Nanobody substitutions against a HicA family toxin

The target is a bacterial HicA family toxin from a type II toxin-antitoxin system.

Target sequence: MPAITPKKILKFLRRKGFYISRQSGSHMILHHEKDATKRVTIPIHNKDLKQGTLTSILKQAGIEKKEIFKRQ

Starting nanobody, numbered sequentially along the chain: QVQLVESGGGLVQAGGSLRLSCAASGRTSSIIRMGWFRQAPGKEREFVAAIDLDLGKTYYADSVKGRFTISRDNAKNTVYLQMNSLKPEDTAVYYCAAQSLYYDGDTLIFKTYWGQGTQVTVSS

Here is the predicted structure of the unmutated complex.
Amino acid sequence: MPAITPKKILKFLRRKGFYISRQSGSHMILHHEKDATKRVTIPIHNKDLKQGTLTSILKQAGIEKKEIFKRQ
Amino acid sequence: QVQLVESGGGLVQAGGSLRLSCAASGRTSSIIRMGWFRQAPGKEREFVAAIDLDLGKTYYADSVKGRFTISRDNAKNTVYLQMNSLKPEDTAVYYCAAQSLYYDGDTLIFKTYWGQGTQVTVSS
Repeated sequence: MPAITPKKILKFLRRKGFYISRQSGSHMILHHEKDATKRVTIPIHNKDLKQGTLTSILKQAGIEKKEIFKRQ
Repeated sequence: QVQLVESGGGLVQAGGSLRLSCAASGRTSSIIRMGWFRQAPGKEREFVAAIDLDLGKTYYADSVKGRFTISRDNAKNTVYLQMNSLKPEDTAVYYCAAQSLYYDGDTLIFKTYWGQGTQVTVSS
């Protein structure tokens, strides 16, 4: 499974209609442009996201994991 | 550090056109989105248009859709706002904004930079 950094997942989420709202502590906060109830938090470290963290991010976004690997 | 310099403002008659430019300098490789806001006297600053530099997607406020076009020059880190069919209510100071996303060591940093503004005045 390819490694995914915080910057890469941010770019994917921006393609899905999320925008970066602010930085809060050790996380970046994203909101969806059409659905204000969707709020996603992304860690700001340079390391590859752990699988549990990636799963949580995708769940907050309402996105299935398989979608991230279709967009190459 | 990112610096933004707007140009192209001025006085124009209603129905006319102006083209605003915003040149970015400094750490421009970190910029992911650039855009325009405007502020008329006695009103709050409002969004006008933006473009994602890495994704190419454009965004417009409903009040300018169909009349204004945002574009970019890949070679110069410059974005443009072509303003057609100008109305007196478009009179405002127009501000360029840039969103920067970059690593500082292991930490991902997000910052917004603003230009000093350029006056656009549309007379009837």

All structures here are computed, and every effect on binding is a prediction rather than a measurement.

Design 1. Y103I replaces a CDR3 tyrosine that rests against target K7 and N46. Predicted binding with Y103I improves over the starting nanobody. The isoleucine keeps K7 and lets go of N46. Elsewhere, binder Q99 gains a hydrogen bond to the backbone of target I20, and binder L55 loses target K11. A compact aliphatic group may fit beside the lysine's hydrocarbon stem more easily than a ring does. This becomes the working design.

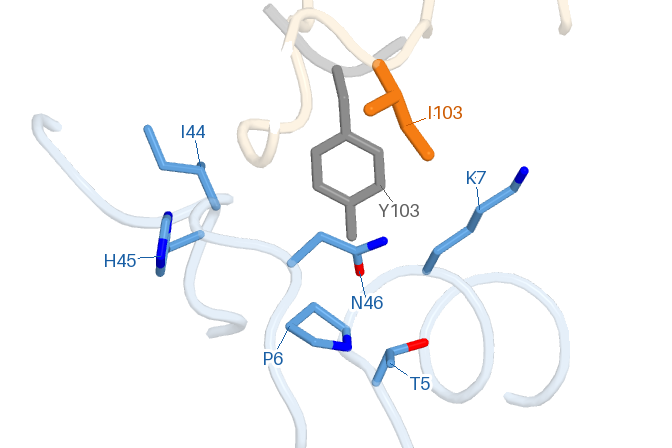
Y103I beside target K7 and N46, with the old side chain in gray, the new one in orange and target residues in blue. Dashes in these pictures mark polar contacts in a single prediction; a bond that most other predictions lack is treated as absent in the text.

Design 2. L108V/F110A shrinks two CDR3 side chains. L108 touches target P6, K7, M28, I44 and N46 and shares a backbone hydrogen bond with I44, while F110 lies against target I20. This pair within the binding loop is predicted to strongly disfavor binding. V108 loses P6 and K7, A110 still reaches I20, and both gain backbone hydrogen bonds to target Q23. Those bonds probably cannot make up for the smaller buried nonpolar surface, though the cost cannot be assigned to either substitution alone. Neither is kept.

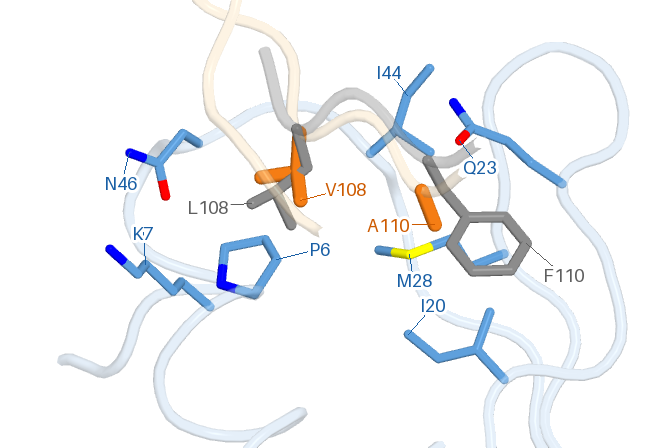
L108V/F110A with target P6, K7, I20, Q23, M28, I44 and N46.

Design 3. T107Y puts an aromatic ring in place of a CDR3 threonine that touches target I44. Relative to the working design, T107Y makes the modeled interaction stronger. The tyrosine retains I44 and extends to target H45, so the gain plausibly comes from covering more of this target loop with a broad, flat side chain. T107Y is carried forward.

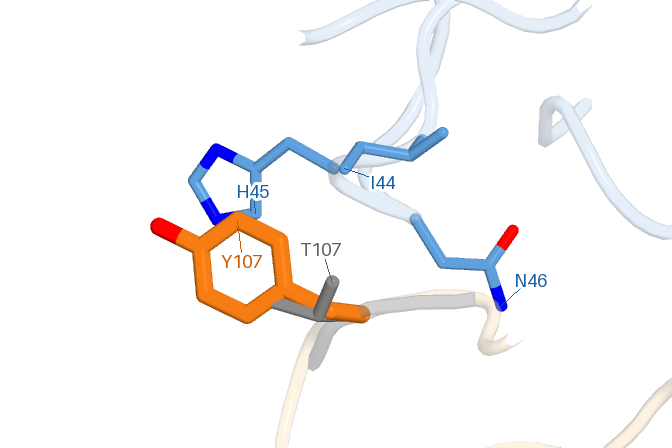
T107Y next to target I44, H45 and N46.

Design 4. I32Y enlarges a CDR1 residue that sits against R14 on a target helix. Computed binding with I32Y worsens. The tyrosine touches R14 just as the isoleucine does, so the contacts leave the decline unexplained. The working design keeps I32.

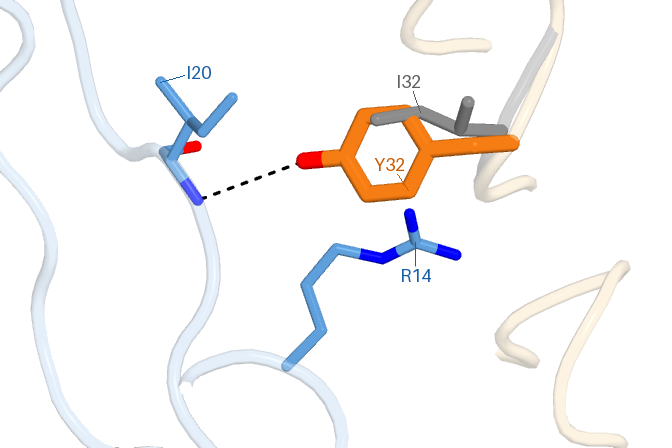
I32Y near target R14 and I20.

Design 5. L55A trims a CDR2 leucine lying across target R14 and R15 to a methyl group. L55A within this binding loop is predicted to disfavor binding by a wide margin. The variant cannot be placed reliably on the target, so its contacts are unknown. A reasonable inference is that position 55 needs enough nonpolar bulk to cover the stems of these arginines. The substitution is dropped.

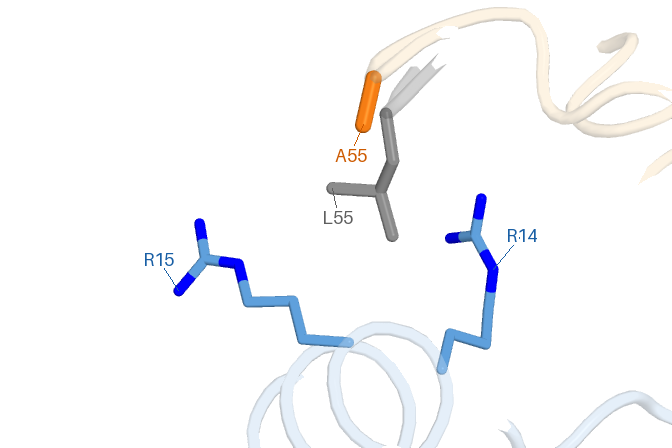
L55A laid onto the earlier design's pose, beside target R14 and R15.

Design 6. L55F/K57S changes the same leucine, on target R14 and R15, together with a CDR2 lysine that hydrogen-bonds to the backbone of R15. Relative to the working design, the pair makes the predicted interaction stronger. F55 spans target K11, R14 and R15, while S57 has no consistent partner. Binder D54 now also leans on R14, and binder F110 loses target R22. The ring may cover the helix better, and removing a positive charge near this basic patch may also help, but the effects are not separated. Both substitutions are kept.

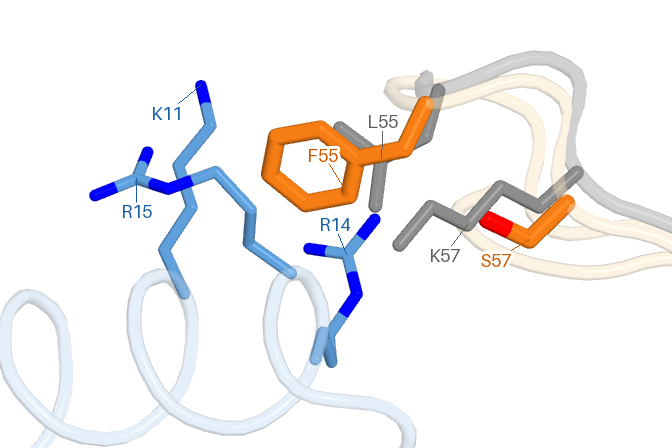
L55F/K57S with target K11, R14 and R15.

Design 7. D106N neutralizes a CDR3 aspartate that touches target K47, forms a salt bridge with it, and shares a backbone hydrogen bond with target N46. Predicted binding with D106N holds about level. The asparagine keeps the backbone bond and loses K47. This suggests that the salt bridge contributes little, as is common for charge pairs that water can readily solvate. The working design retains D106.

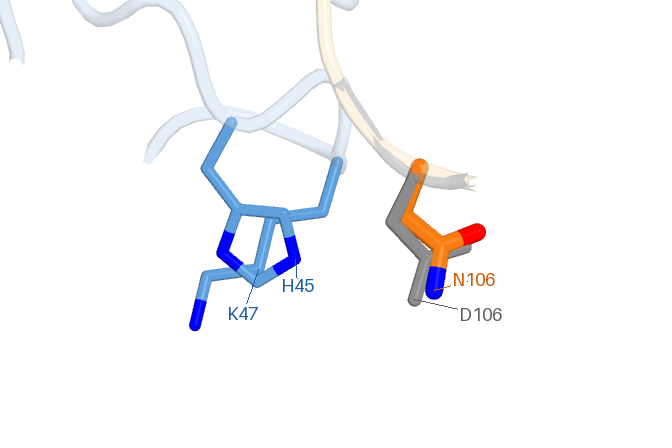
D106N beside target H45 and K47.

Design 8. D106E/L108D lengthens that aspartate, the partner of target N46 and K47, and puts a charge in place of the leucine that contacts target P6, K7, M28, I44 and N46. Together within CDR3, the substitutions heavily disfavor binding in the model. E106 makes no lasting contact, D108 touches only I44, and both backbone hydrogen bonds disappear. Binder L101, I103 and Y107 also lose target L10, K7 and I44, respectively. A carboxylate in a largely nonpolar site is a likely cause of this loosening, although D106E may contribute. Both are discarded.

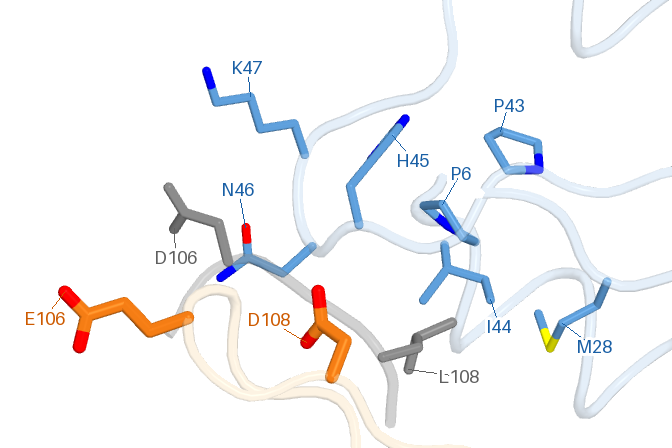
D106E/L108D among target P6, M28, I44, N46 and K47.

Design 9. D52P replaces a CDR2 aspartate that forms a salt bridge with target R14. Relative to the working design, D52P makes the computed interaction much weaker. The proline only grazes R14. Binder D54 no longer nestles against that arginine, and binder R33 loses its salt bridge to target E33. Losing the charge pair at position 52 probably matters, and proline's constrained backbone may also distort the loop. D52 stays.

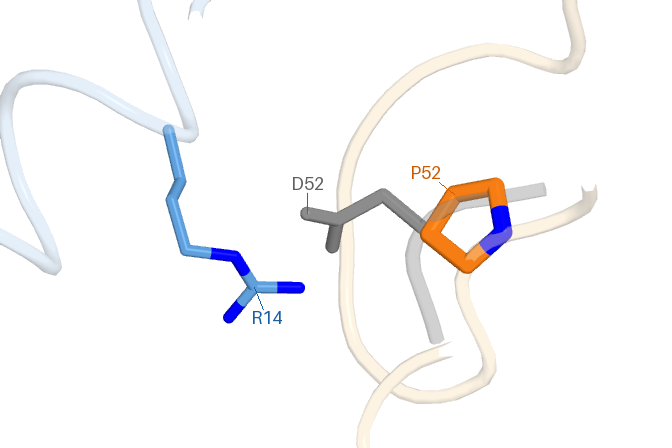
D52P next to target R14.

Design 10. Y59Q/I103L exchanges a CDR2 tyrosine resting on target E33 and the CDR3 isoleucine resting on target K7. Modeled binding with Y59Q/I103L improves. Q59 touches target Y19 as well as E33, and L103 meets target N46 in place of K7. Binder S57 gains a hydrogen bond to E33, and the backbone of binder T58 gains one to target K34. Meanwhile, binder R33 loses its salt bridge to E33, and binder L108 loses N46. The added polar contacts along CDR2 may account for the gain, but neither substitution is tested alone. Both enter the working design.

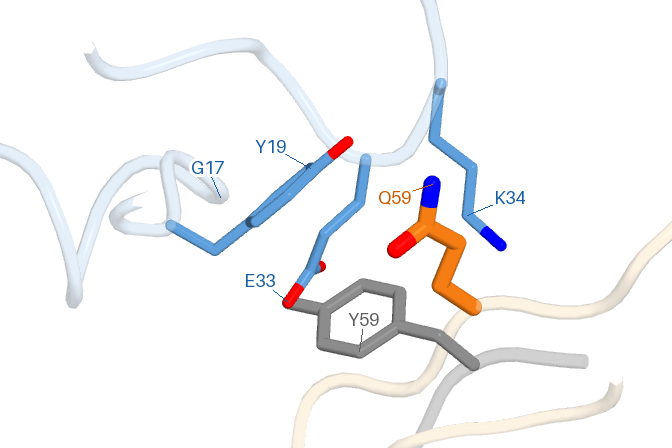
Y59Q with target G17, Y19, E33 and K34.

Design 11. D52A removes the binder carboxylate paired with target R14, this time without adding a backbone constraint. D52A within CDR2 is expected to disfavor binding. The alanine has no stable contact with the target, although new hydrogen bonds link the backbone of binder I32 to R14 and binder Q59 to target Y19. The decline with both alanine and proline points to the salt bridge itself, and the larger drop with proline fits an added conformational cost. D52A is not adopted.

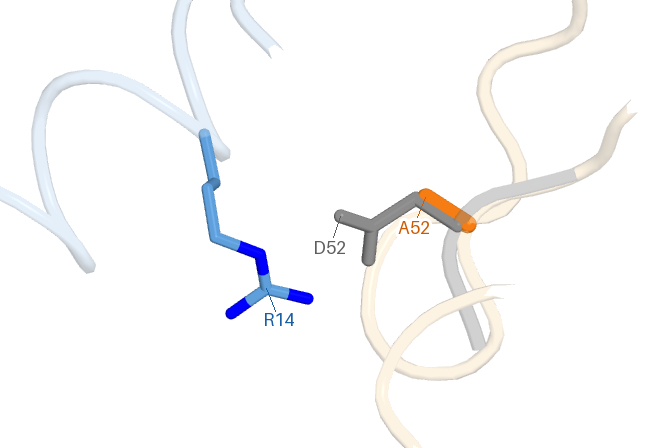
D52A beside target R14.

Design 12. S57H/L103V alters the CDR2 serine hydrogen-bonded to target E33 and the CDR3 leucine touching target N46. Relative to the working design, the pair makes the predicted interaction neither clearly stronger nor weaker. H57 keeps the bond to E33, adds one to the backbone of target R14, and lies against target G17 and E33. V103 shifts to target K7, while binder R33 regains its salt bridge to E33 and binder L108 regains N46. The extra contacts bring no evident benefit: either both substitutions are tolerated or their effects cancel. Neither is carried forward.

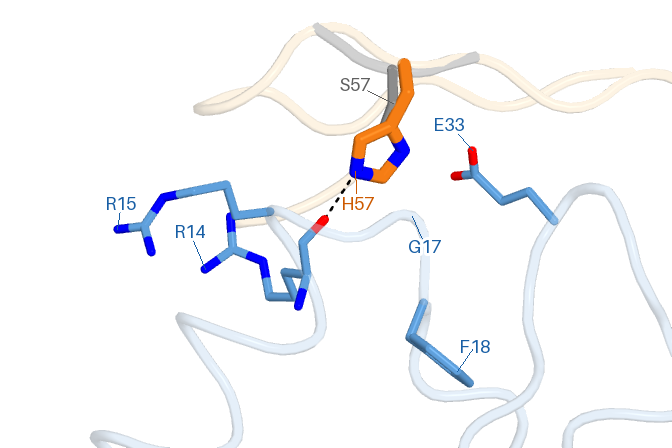
S57H near target R14, G17 and E33.

Design 13. F55P replaces the CDR2 phenylalanine that spans target K11, R14 and R15. Predicted binding with F55P worsens sharply. The proline reaches only R15. Binder D54 loses its salt bridge to R14 and binder T58 its bond to target K34, although the backbones of binder I32 and D54 gain hydrogen bonds to R14. As with alanine here, a short side chain probably leaves the helix poorly covered, and proline may reshape the loop as well. F55 remains.

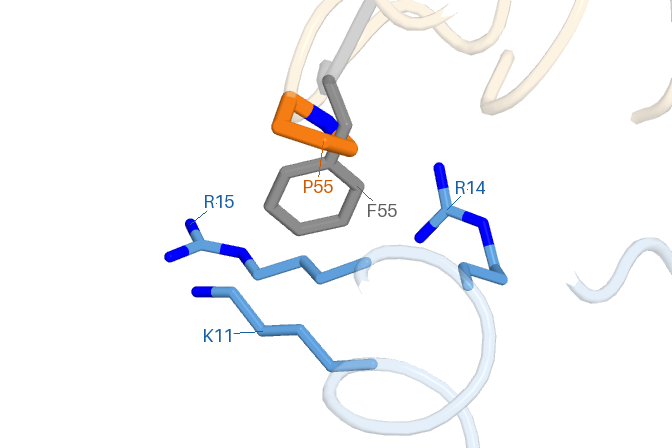
F55P with target K11, R14 and R15.

Design 14. Q59M swaps the CDR2 glutamine lying against target Y19 and E33 for a nonpolar residue of similar length. Q59M within the binding region has a roughly neutral influence on computed binding. The methionine touches the same residues, suggesting that reach and flexibility matter more here than the amide group. The working design keeps Q59.

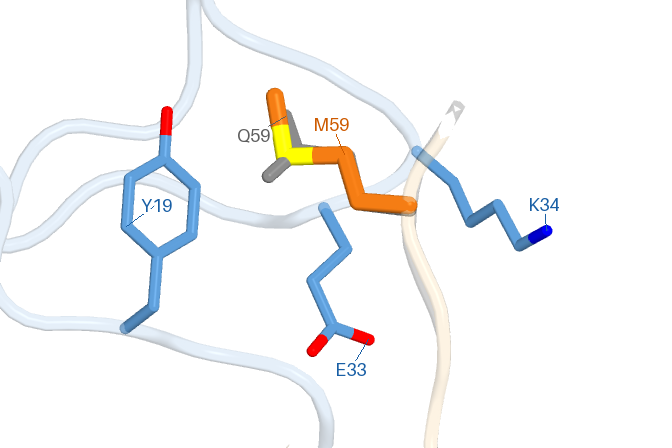
Q59M beside target Y19, E33 and K34.

Design 15. D106Q replaces the CDR3 aspartate, whose only contact in the working design is now its backbone hydrogen bond with target N46. Relative to that design, D106Q leaves the modeled interaction about as strong. The glutamine preserves the bond, which runs between main-chain atoms and apparently tolerates a longer, uncharged side chain. It is not retained.

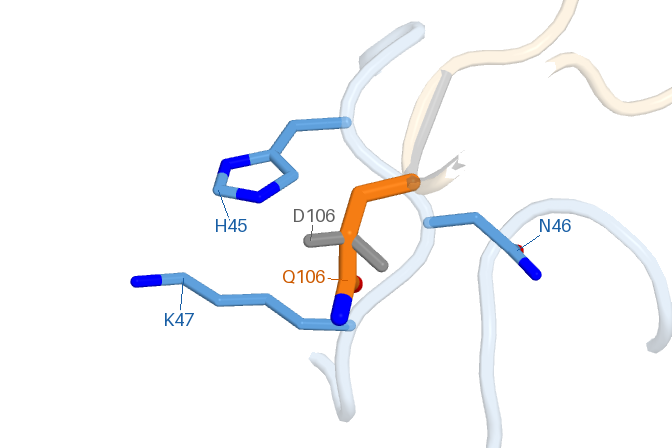
D106Q near target H45, N46 and K47.

Design 16. D106N recurs, now with Q59 and L103 in the binder, at the aspartate whose backbone bonds to target N46. Predicted binding with D106N holds. The backbone bond persists, and binder Q59 picks up a hydrogen bond to target Y19 without apparent benefit. The negative charge at position 106 again seems dispensable. The working design is unchanged.

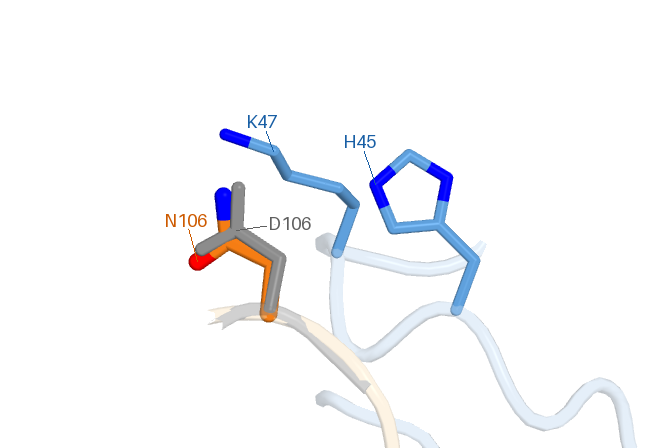
D106N with target H45 and K47.

The best design overall is design 10, which carries L55F/K57S/Y59Q/Y103L/T107Y relative to the starting nanobody. Its predicted binding is far better than at the start, and its interface is modeled with confidence.

Final sequence: QVQLVESGGGLVQAGGSLRLSCAASGRTSSIIRMGWFRQAPGKEREFVAAIDLDFGSTQYADSVKGRFTISRDNAKNTVYLQMNSLKPEDTAVYYCAAQSLYLDGDYLIFKTYWGQGTQVTVSS

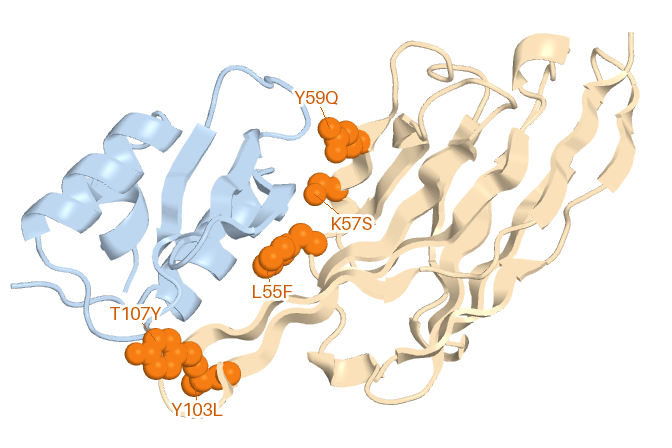
The final complex, with the target in pale blue, the binder in pale orange and the side chains that differ from the start as orange spheres.

The predictions favor a binder that meets the target's basic helix with both negative charge and nonpolar bulk. Binder D52 and D54 form salt bridges with target R14, binder I32 sits against the same arginine, and a large hydrophobic residue at position 55 covers target K11, R14 and R15. Nearby, binder S57 and the T58 backbone hydrogen-bond to target E33 and K34, and a flexible glutamine or methionine at position 59 suits target Y19 and E33.

In CDR3, the predictions favor hydrophobic side chains supported by backbone hydrogen bonds. Binder L108 lies among target P6, K7, M28 and I44, binder L101 and F110 gather on target I20, and a tyrosine at position 107 covers target I44 and H45. The backbones of binder positions 106 and 108 pair with target N46 and I44, and position 106 accepts aspartate, asparagine or glutamine. An aliphatic residue appears to suit binder position 103, though only isoleucine is compared directly with tyrosine.

The binder changes to avoid, on these predictions, are removing the aspartate at 52, placing alanine or proline at 55, placing tyrosine at 32, shrinking 108 and 110 together, and combining aspartate at 108 with glutamate at 106.